Engineer: This site on bacterial NAD(P)H-dependent oxidoreductase subunit E mixes exposed hydrophobic side chains with charges of both signs. How can an 88-residue minibinder cover the former while accommodating the latter?

The target is: MRRNSMDEQELTQIIERNKIEQNGLIAMLYEVQSKMGYLPEAALKLISKNTGRSLIDIYSVASFYNAFSLSPRGKHIIKVCMGTACHVRGAVPILGELQRKLEIKTGETTDDKQFTLETVNCLGACALGPIVVIDDNYHVNTRAQKINAILAKYSQIHDDENEAME

The starting binder is: SEEENKEIKRMVFEKQLEQLIKQAAKGELSDEEIEMQLFQILKNHPGLPVEEMREILERLFEKYPLSEKTKGLMREALRIVERVRAQN

Co-folded model of the target and the binder:
């Protein structure tokens, strides 16, 4: 899905600004994703051309860690903590309810581009688990039956699973 | 509440950063792995001010035996995040 034109002049400025930094490649990827929401192929090709790094190496860096996305992401990023304590406290049913309600699997984005669903390892707050983080908001002691109420706080997510209650 | 959410965010960030620093201090990670994991942590905490991130980072530097090279890498990553946020 293409929502933004790539301004090649702006991209070149990002490359040059970060090329002189000692952490150049990762800083370039970070800034591109900060502005675009993901790493477009055209951006990676231009980075390859300007840094001398092979495109294969750049894709390996971009895809190996959870920090970067190679495809457009939703307006809201849902992260389910799957650390050991959260798992014991019931993270799996919560993940399942999210997948069912949003009609996507982990790593996917809803058709309306509102949500991307991810899992994360231990957040360091597992005593408050199960934890679901949406953007920058921590939803602690989460249970599967609360998922619709939580999602309703984030824009116009569909609540059609509660139609029988109305 | 808003205040409880702020405390949780800071706690999570500090725990994730401390875990990375412990691994780096044990020599378990290459410079590239440290840099990548650090940028992942920084990206995942957009609502935490960079000044608070820096305060936490410097406190952890005092607690764990890191080389000056490693500290420099981490300080540089924070400076880059600060610059990028200022441009948005």
């Amino acid at each position: 899905m293409r929502r933004n034109s790539m301004d090649e002049q702006e991209l070149t400025q990002i490359i040059e600004r970060n090329k002189i930094e000692q952490n150049g490649l990762i800083a370039m990827l970070y800034e591109v994703q900060s502005k675009m929401g993901y790493l477009p192929e055209a951006a990676l090709k231009l980075i390859s051309k300007n840094t001398g790094r092979s495109l294969i190496d750049i894709y390996s860096v971009a895809s190996f860690y959870n920090a970067f996305s190679l495809s457009p992401r939703g307006k809201h990023i849902i992260k389910v903590c799957m650390g050991t304590a959260c798992h014991v406290r019931g993270a799996v049913p919560i993940l399942g309810e999210l997948q069912r309600k949003l009609e996507i699997k982990t790593g996917e984005t809803t058709d309306d581009k509102q949500f991307t669903l991810e899992t994360v390892n231990c957040l360091g707050a597992c005593a408050l688990g199960p934890i679901v983080v949406i953007d920058d908001n921590y939803h602690v002691n989460t249970r599967a039956q609360k998922i619709n109420a939580i999602l309703a706080k984030y824009s116009q997510i569909h609540d059609d699973e509660n139609e029988a209650m109305e | 509440s808003e205040e409880e959410n702020k405390e949780i965010k800071r706690m999570v960030f500090e725990k994730q950063l401390e875990q990375l620093i412990k691994q780096a201090a044990k020599g378990e990670l290459s410079d590239e792995e440290i840099e990548m994991q650090l940028f992942q942590i920084l990206k995942n905490h957009p609502g935490l001010p960079v000044e608070e991130m820096r305060e936490i980072l410097e406190r952890l530097f005092e607690k764990y035996p890191l080389s000056e090279k490693t500290k420099g890498l981490m300080r540089e990553a924070l400076r880059i995040v600060e610059r990028v946020r200022a441009q948005n």

Analyst: Every structure and binding outcome here is computed, not measured. Each mutant is made from the current lead, initially the starting binder, and compared with it.

Engineer: Binder Val81, in helix 4, rests against target Tyr30. Should Val81 to Leu bind worse?

Analyst: Yes, it is predicted to bind worse. The mutant's placement is uncertain, so its contacts cannot explain why.

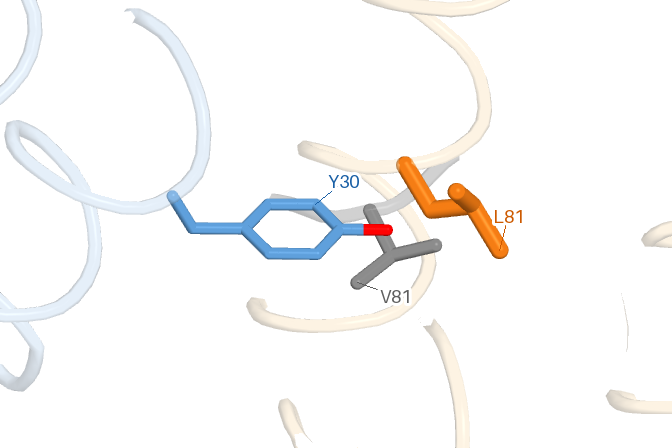
Val81 to Leu near target Tyr30, with the old side chain gray, the new one orange and target residues blue. Each close-up shows one of several predicted models, with close polar atoms joined by dashes; the text follows the consensus of the predictions, so the two can differ.

Engineer: Lys15, in helix 1, touches target Gly124. How does Lys15 to Phe alter recognition?

Analyst: Predicted recognition improves, making this the current lead. The ring spans target Cys122, Leu123 and Gly124, and probably covers this uncharged loop better than a flexible, charged lysine.

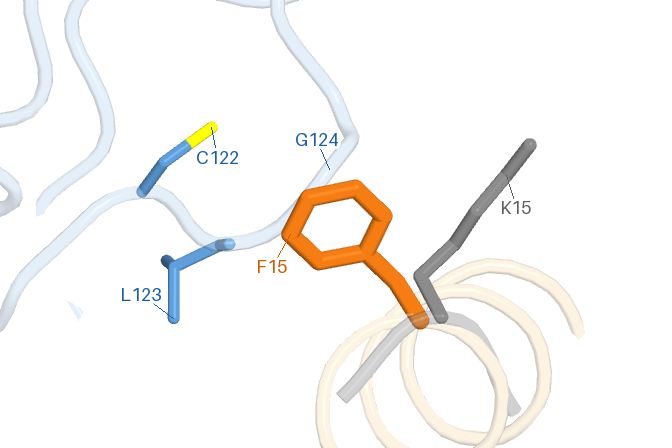
Lys15 to Phe beside target Cys122, Leu123 and Gly124.

Engineer: Phe39, in helix 2, meets target Ile26 and Tyr30. Does Phe39 to Tyr weaken or strengthen association?

Analyst: It strengthens the predicted association and is carried forward. Tyrosine keeps both contacts and adds target Ala27. No hydrogen bond to the target appears, so its extra reach may be what helps.

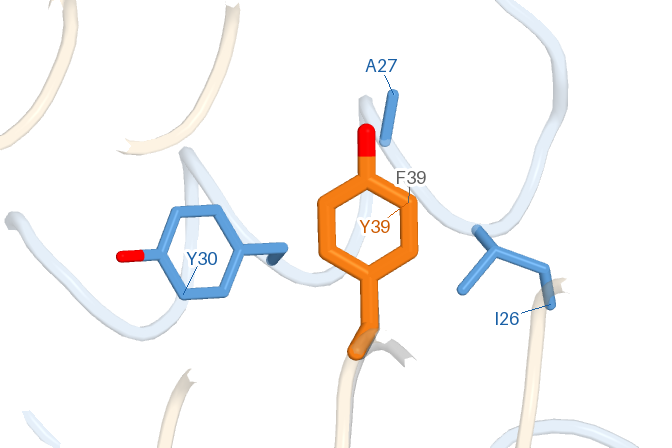
Phe39 to Tyr with target Ile26, Ala27 and Tyr30.

Engineer: Gln40, in helix 2, hydrogen-bonds to the backbone of target Tyr65 and touches Ala67. Arg83, in helix 4, forms salt bridges with target Glu21 and Glu31, near Arg17. Should Gln40 to Phe with Arg83 to Asp bind worse?

Analyst: Yes, far worse in the prediction. Phe40 touches target Asn66 and Ala67 but cannot make the hydrogen bond, while Asp83 disengages, perhaps repelled by the glutamates. Either mutation could be responsible.

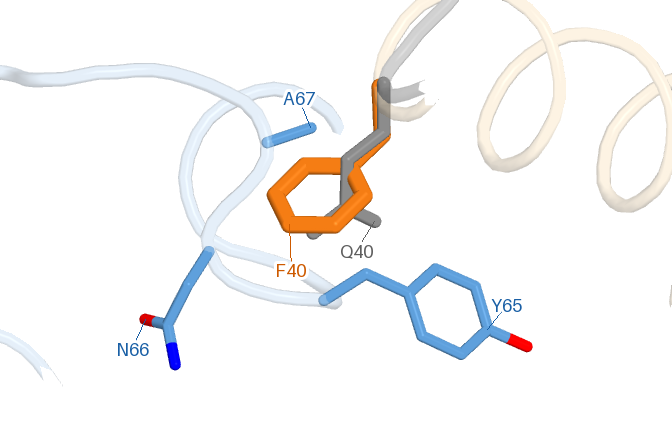
Gln40 to Phe near target Tyr65, Asn66 and Ala67.

Engineer: In helix 1, Glu7 has no lasting target contact, while Lys9 pairs with target Asp136 and touches Tyr138. How does Glu7 to Ala with Lys9 to Gly alter recognition?

Analyst: Predicted recognition is essentially unchanged, so the current lead stays. Ala7 makes no contact and Gly9 only grazes target Tyr138. The lost salt bridge seems dispensable, as solvent-exposed ones often are.

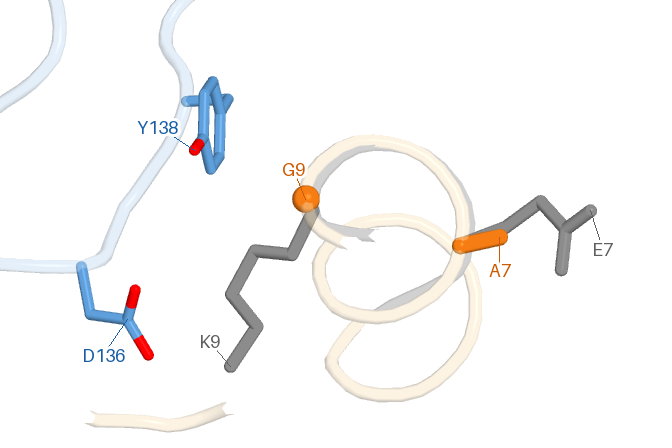
Lys9 to Gly and Glu7 to Ala, with target Asp136 and Tyr138.

Engineer: Gln40 still bonds to target Tyr65 and touches Ala67. Does Gln40 to Lys weaken or strengthen association?

Analyst: It weakens the modelled association. Lysine keeps the backbone bond and lies against target Asn66 and Ala67, but binder Glu32 loses a salt bridge to target Arg53. The added positive charge may be unwelcome with binder Lys43 and target Arg73 nearby.

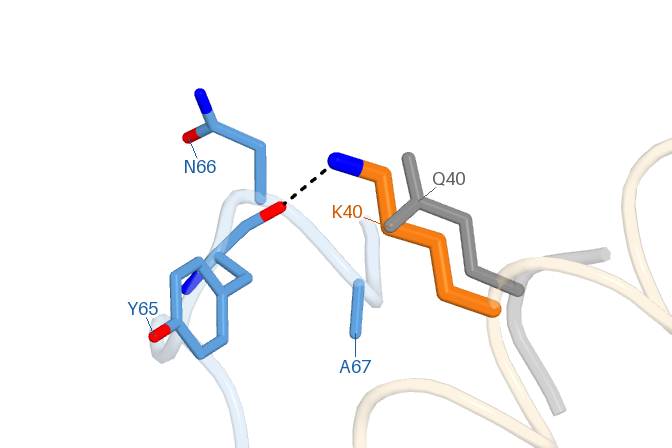
Gln40 to Lys beside target Tyr65, Asn66 and Ala67.

Engineer: Returning to Val81, against target Tyr30, should Val81 to Met bind worse?

Analyst: Yes, predicted binding is far worse. Methionine still touches target Tyr30, but binder Asn88 and Glu32 lose their links to target Ser34 and Arg53. Together with the leucine result, this suggests that longer side chains disturb the fit.

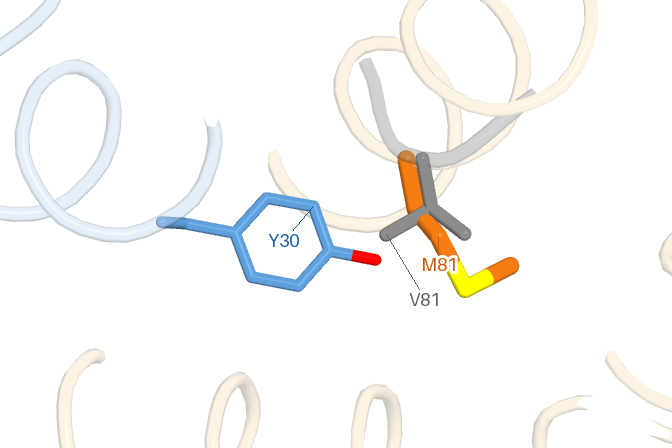
Val81 to Met next to target Tyr30.

Engineer: Asn44, in helix 2, hydrogen-bonds to target Lys79. How does Asn44 to Asp alter recognition?

Analyst: Computed recognition stays about the same, and asparagine remains. The hydrogen bond becomes a salt bridge, whose benefit may be offset by the cost of stripping water from the charges.

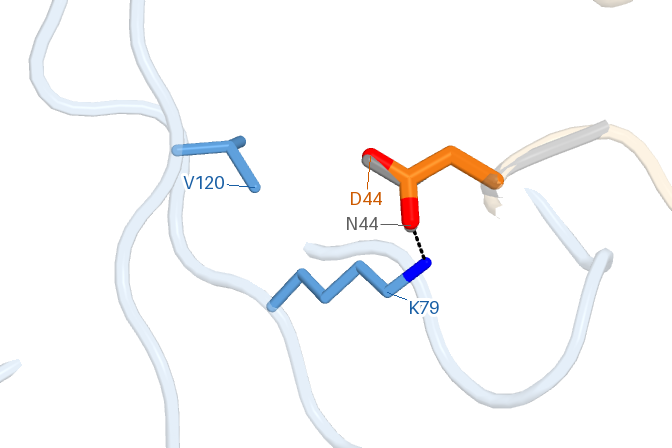
Asn44 to Asp with target Lys79 and Val120.

Engineer: Lys43, in helix 2, touches target Tyr30, bonds to the Ala67 backbone and sits near Arg73. Gln40 retains its bond to target Tyr65. Does Gln40 to Lys with Lys43 to Ser weaken or strengthen association?

Analyst: It strengthens the predicted association, and both mutations enter the current lead. Lys40 keeps the backbone bond, while Ser43 just brushes target Tyr30. Since Lys40 alone was unfavorable, removing Lys43 makes the difference, plausibly by easing charge crowding near target Arg73. Ser43 is untested alone.

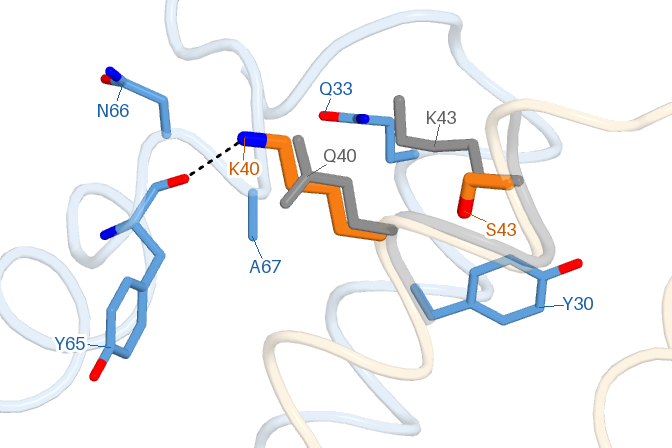
Gln40 to Lys and Lys43 to Ser, with target Tyr30, Gln33, Tyr65, Asn66 and Ala67.

Engineer: Glu33, in helix 2, hydrogen-bonds to target Tyr65. Should Glu33 to Lys bind worse?

Analyst: No, it is expected to bind about the same, and is not kept. Lysine contacts target Phe64 instead, and binder Met36 loses contact with target Tyr65. This position apparently tolerates either charge.

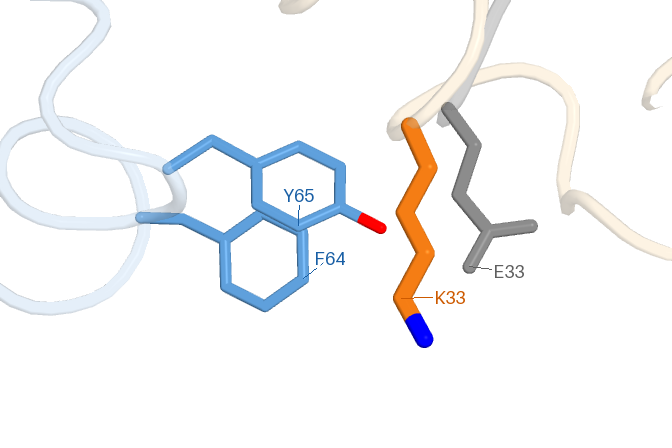
Glu33 to Lys near target Phe64 and Tyr65.

Engineer: Glu35, in helix 2, touches target Ile26, and Arg83 pairs with target Glu21 and Glu31. How does Glu35 to Arg with Arg83 to Leu alter recognition?

Analyst: Predicted recognition worsens greatly. Arg35 touches target Asn23 and Ile26, Leu83 disengages, and binder Tyr39 loses target Ala27. Leucine may suit that charged patch poorly, or Arg35 may shift the fit; the pair cannot tell us which.

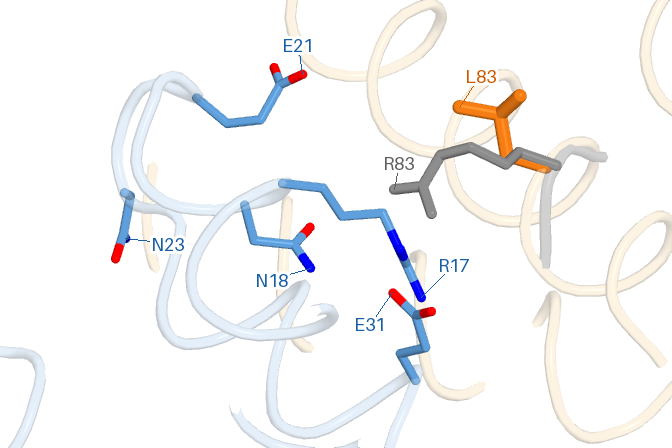
Arg83 to Leu with target Arg17, Asn18, Glu21, Asn23 and Glu31.

Engineer: Binder Asn5, in helix 1, bonds to the backbone of target Asp136 and Tyr138, and Lys9 touches both. Met36, in helix 2, meets target Ile26 and Tyr65, while loop residue Gly47 bonds through its backbone to target Asp136. Does combining Asn5 to Gln, Lys9 to Gly, Met36 to Ala and Gly47 to Ser weaken or strengthen association?

Analyst: It strengthens the computed association, and all four are carried forward. Gln5 bonds to and lies against target Tyr138, which Gly9 hardly reaches. Ser47 adds a hydrogen bond to target Asp136. Ala36 keeps methionine's partners, and its smaller size may let binder Glu32 form its new bond to target Tyr65. No single mutation can take the credit.

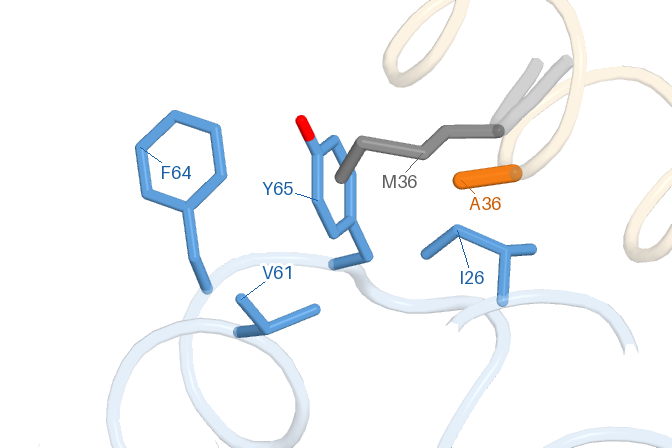
Met36 to Ala with target Ile26, Val61, Phe64 and Tyr65.

Engineer: Glu76, in helix 4, sits near the like charge of target Glu21. Should Glu76 to Lys bind worse?

Analyst: No, predicted binding is about level, so the current lead stands. Lys76 forms a salt bridge with target Glu21 while binder Arg83 loses its own, probably an even trade.

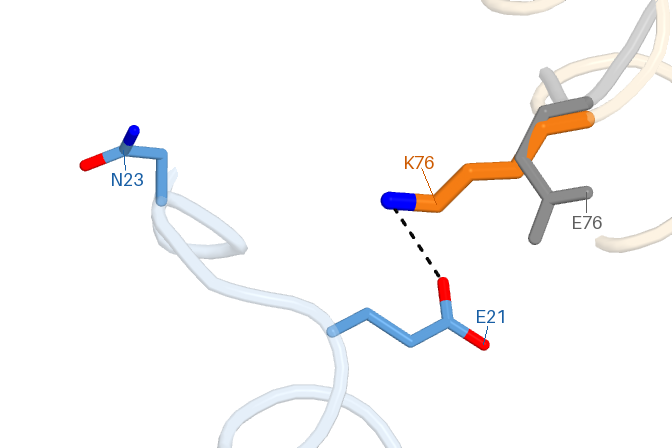
Glu76 to Lys near target Glu21 and Asn23.

Engineer: Lys6, in helix 1, makes no persistent target contact. How does Lys6 to Arg alter recognition?

Analyst: Modelled recognition is effectively unchanged, and lysine stays. Arginine keeps the charge and likewise finds no partner.

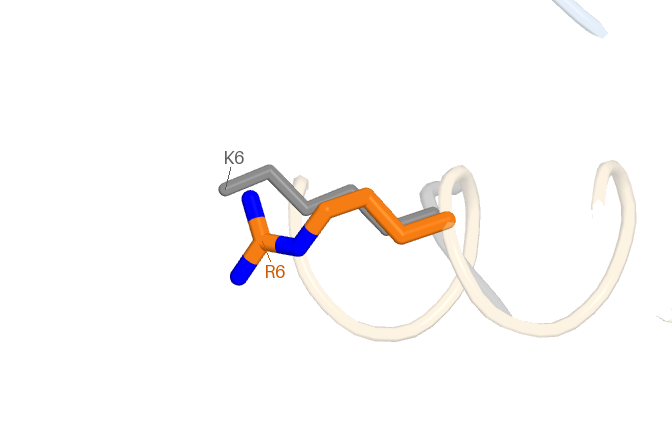
Lys6 to Arg, with no target residue close enough to draw.

Engineer: Asp31, in helix 2, also lacks a regular partner. Does Asp31 to Ser weaken or strengthen association?

Analyst: It is predicted to do neither, and is left out. Serine also stays clear of the target, so this charge seems to matter little.

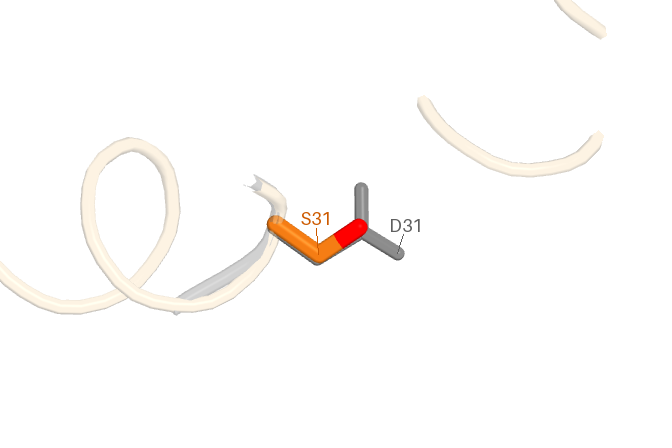
Asp31 to Ser, with no target residue within drawing range.

Engineer: Ile8, in helix 1, touches target Leu128 and Tyr138. Phe15 covers the target's Cys122 loop, Ala36 meets target Ile26 and Tyr65, and Asn44 bonds to target Lys79. Should Ile8 to Tyr, Phe15 to Trp, Ala36 to Gly and Asn44 to Ser together bind worse?

Analyst: Yes, the prediction is worse. Tyr8 adds target Val140 and Trp15 covers the same loop, but Gly36 and Ser44 scarcely reach the target, and binder Glu32 and Glu33 lose target Tyr65. A loosened helix 2 is plausible, though no mutation is isolated.

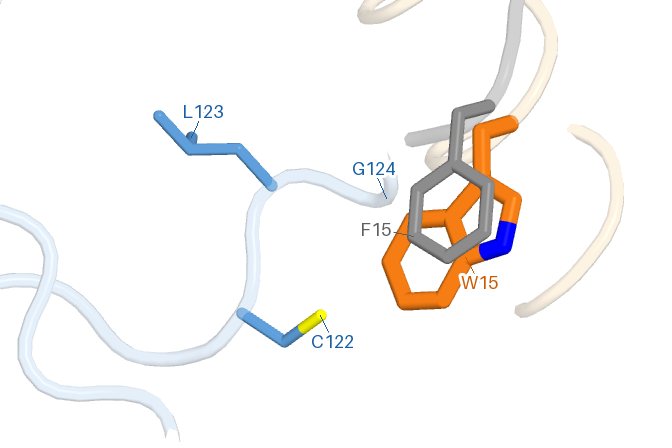
Phe15 to Trp beside target Cys122, Leu123 and Gly124.

Engineer: Met11, in helix 1, has no consistent target contact now, and Glu76 remains near target Glu21. How does Met11 to Ala with Glu76 to Lys alter recognition?

Analyst: Predicted recognition is about the same, and neither is kept. Ala11 makes no contact, and Lys76 only skims target Glu21 and Gln22, suggesting that its earlier salt bridge is easily lost.

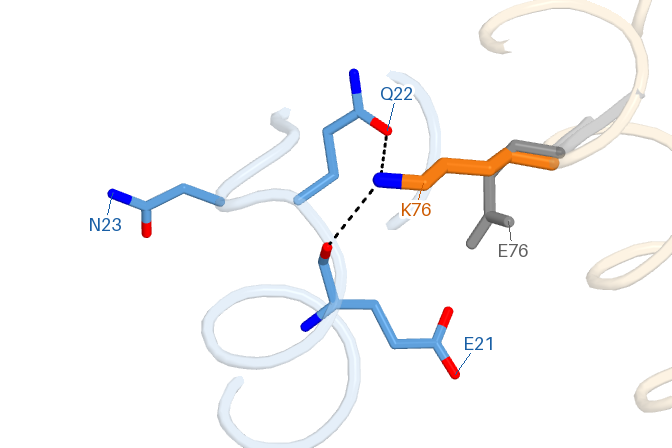
Glu76 to Lys with target Glu21, Gln22 and Asn23.

Engineer: Arg83 now pairs with target Glu21, close to Arg17. Does Arg83 to Asn weaken or strengthen association?

Analyst: Neither, in the prediction, so arginine stays. Asparagine gives up the salt bridge but also avoids repulsion from target Arg17, and these may cancel. Lost salt bridges at this position therefore need not explain the earlier large setbacks.

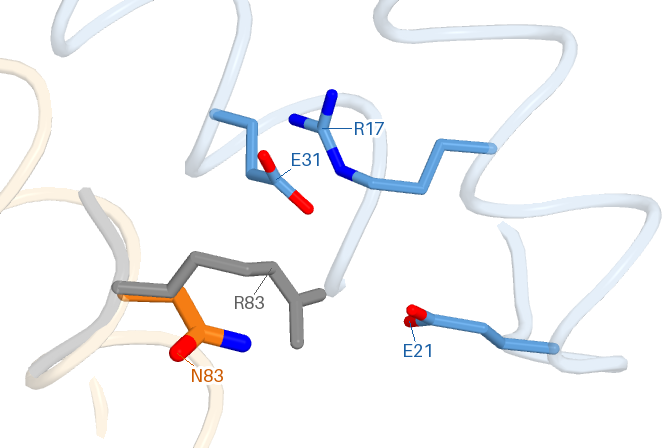
Arg83 to Asn near target Arg17, Glu21 and Glu31.

Engineer: Which design comes out best overall?

Analyst: The one carrying Asn5 to Gln, Lys9 to Gly, Lys15 to Phe, Met36 to Ala, Phe39 to Tyr, Gln40 to Lys, Lys43 to Ser and Gly47 to Ser. It is predicted to bind far better than the start, with a confidently modelled interface.

Its sequence is: SEEEQKEIGRMVFEFQLEQLIKQAAKGELSDEEIEAQLYKILSNHPSLPVEEMREILERLFEKYPLSEKTKGLMREALRIVERVRAQN

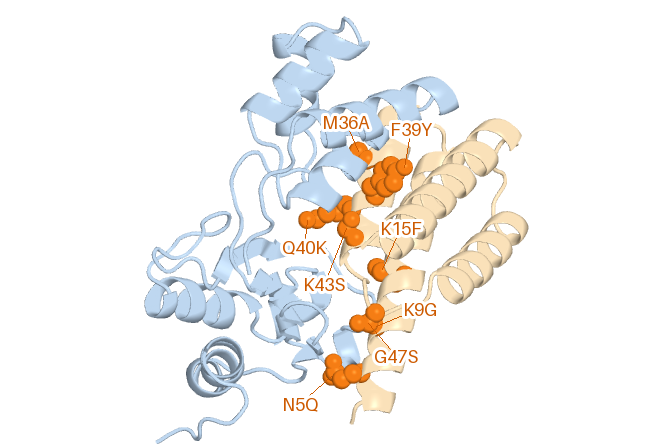
The final complex, with the target pale blue, the binder pale orange and side chains that differ from the start as orange spheres.

Engineer: What does this target want from a binder?

Analyst: The predictions favor well-fitted coverage of two patches. Binder Phe15 supplies an aromatic ring over target Cys122 to Gly124, with Ile8 and Val12 against target Tyr138. Binder Tyr39 covers target Ile26, Ala27 and Tyr30, while compact Val81, with Ile80 and Val84, also meets target Tyr30.

Around these, they favor hydrogen bonds from Gln5, Lys40 and Ser47 and a small Ala36, though each is supported only in combination. Added salt bridges bring little predicted gain. The predictions argue against longer side chains at binder position 81, against lysines at both 40 and 43, and, less certainly, against Asp or Leu at 83.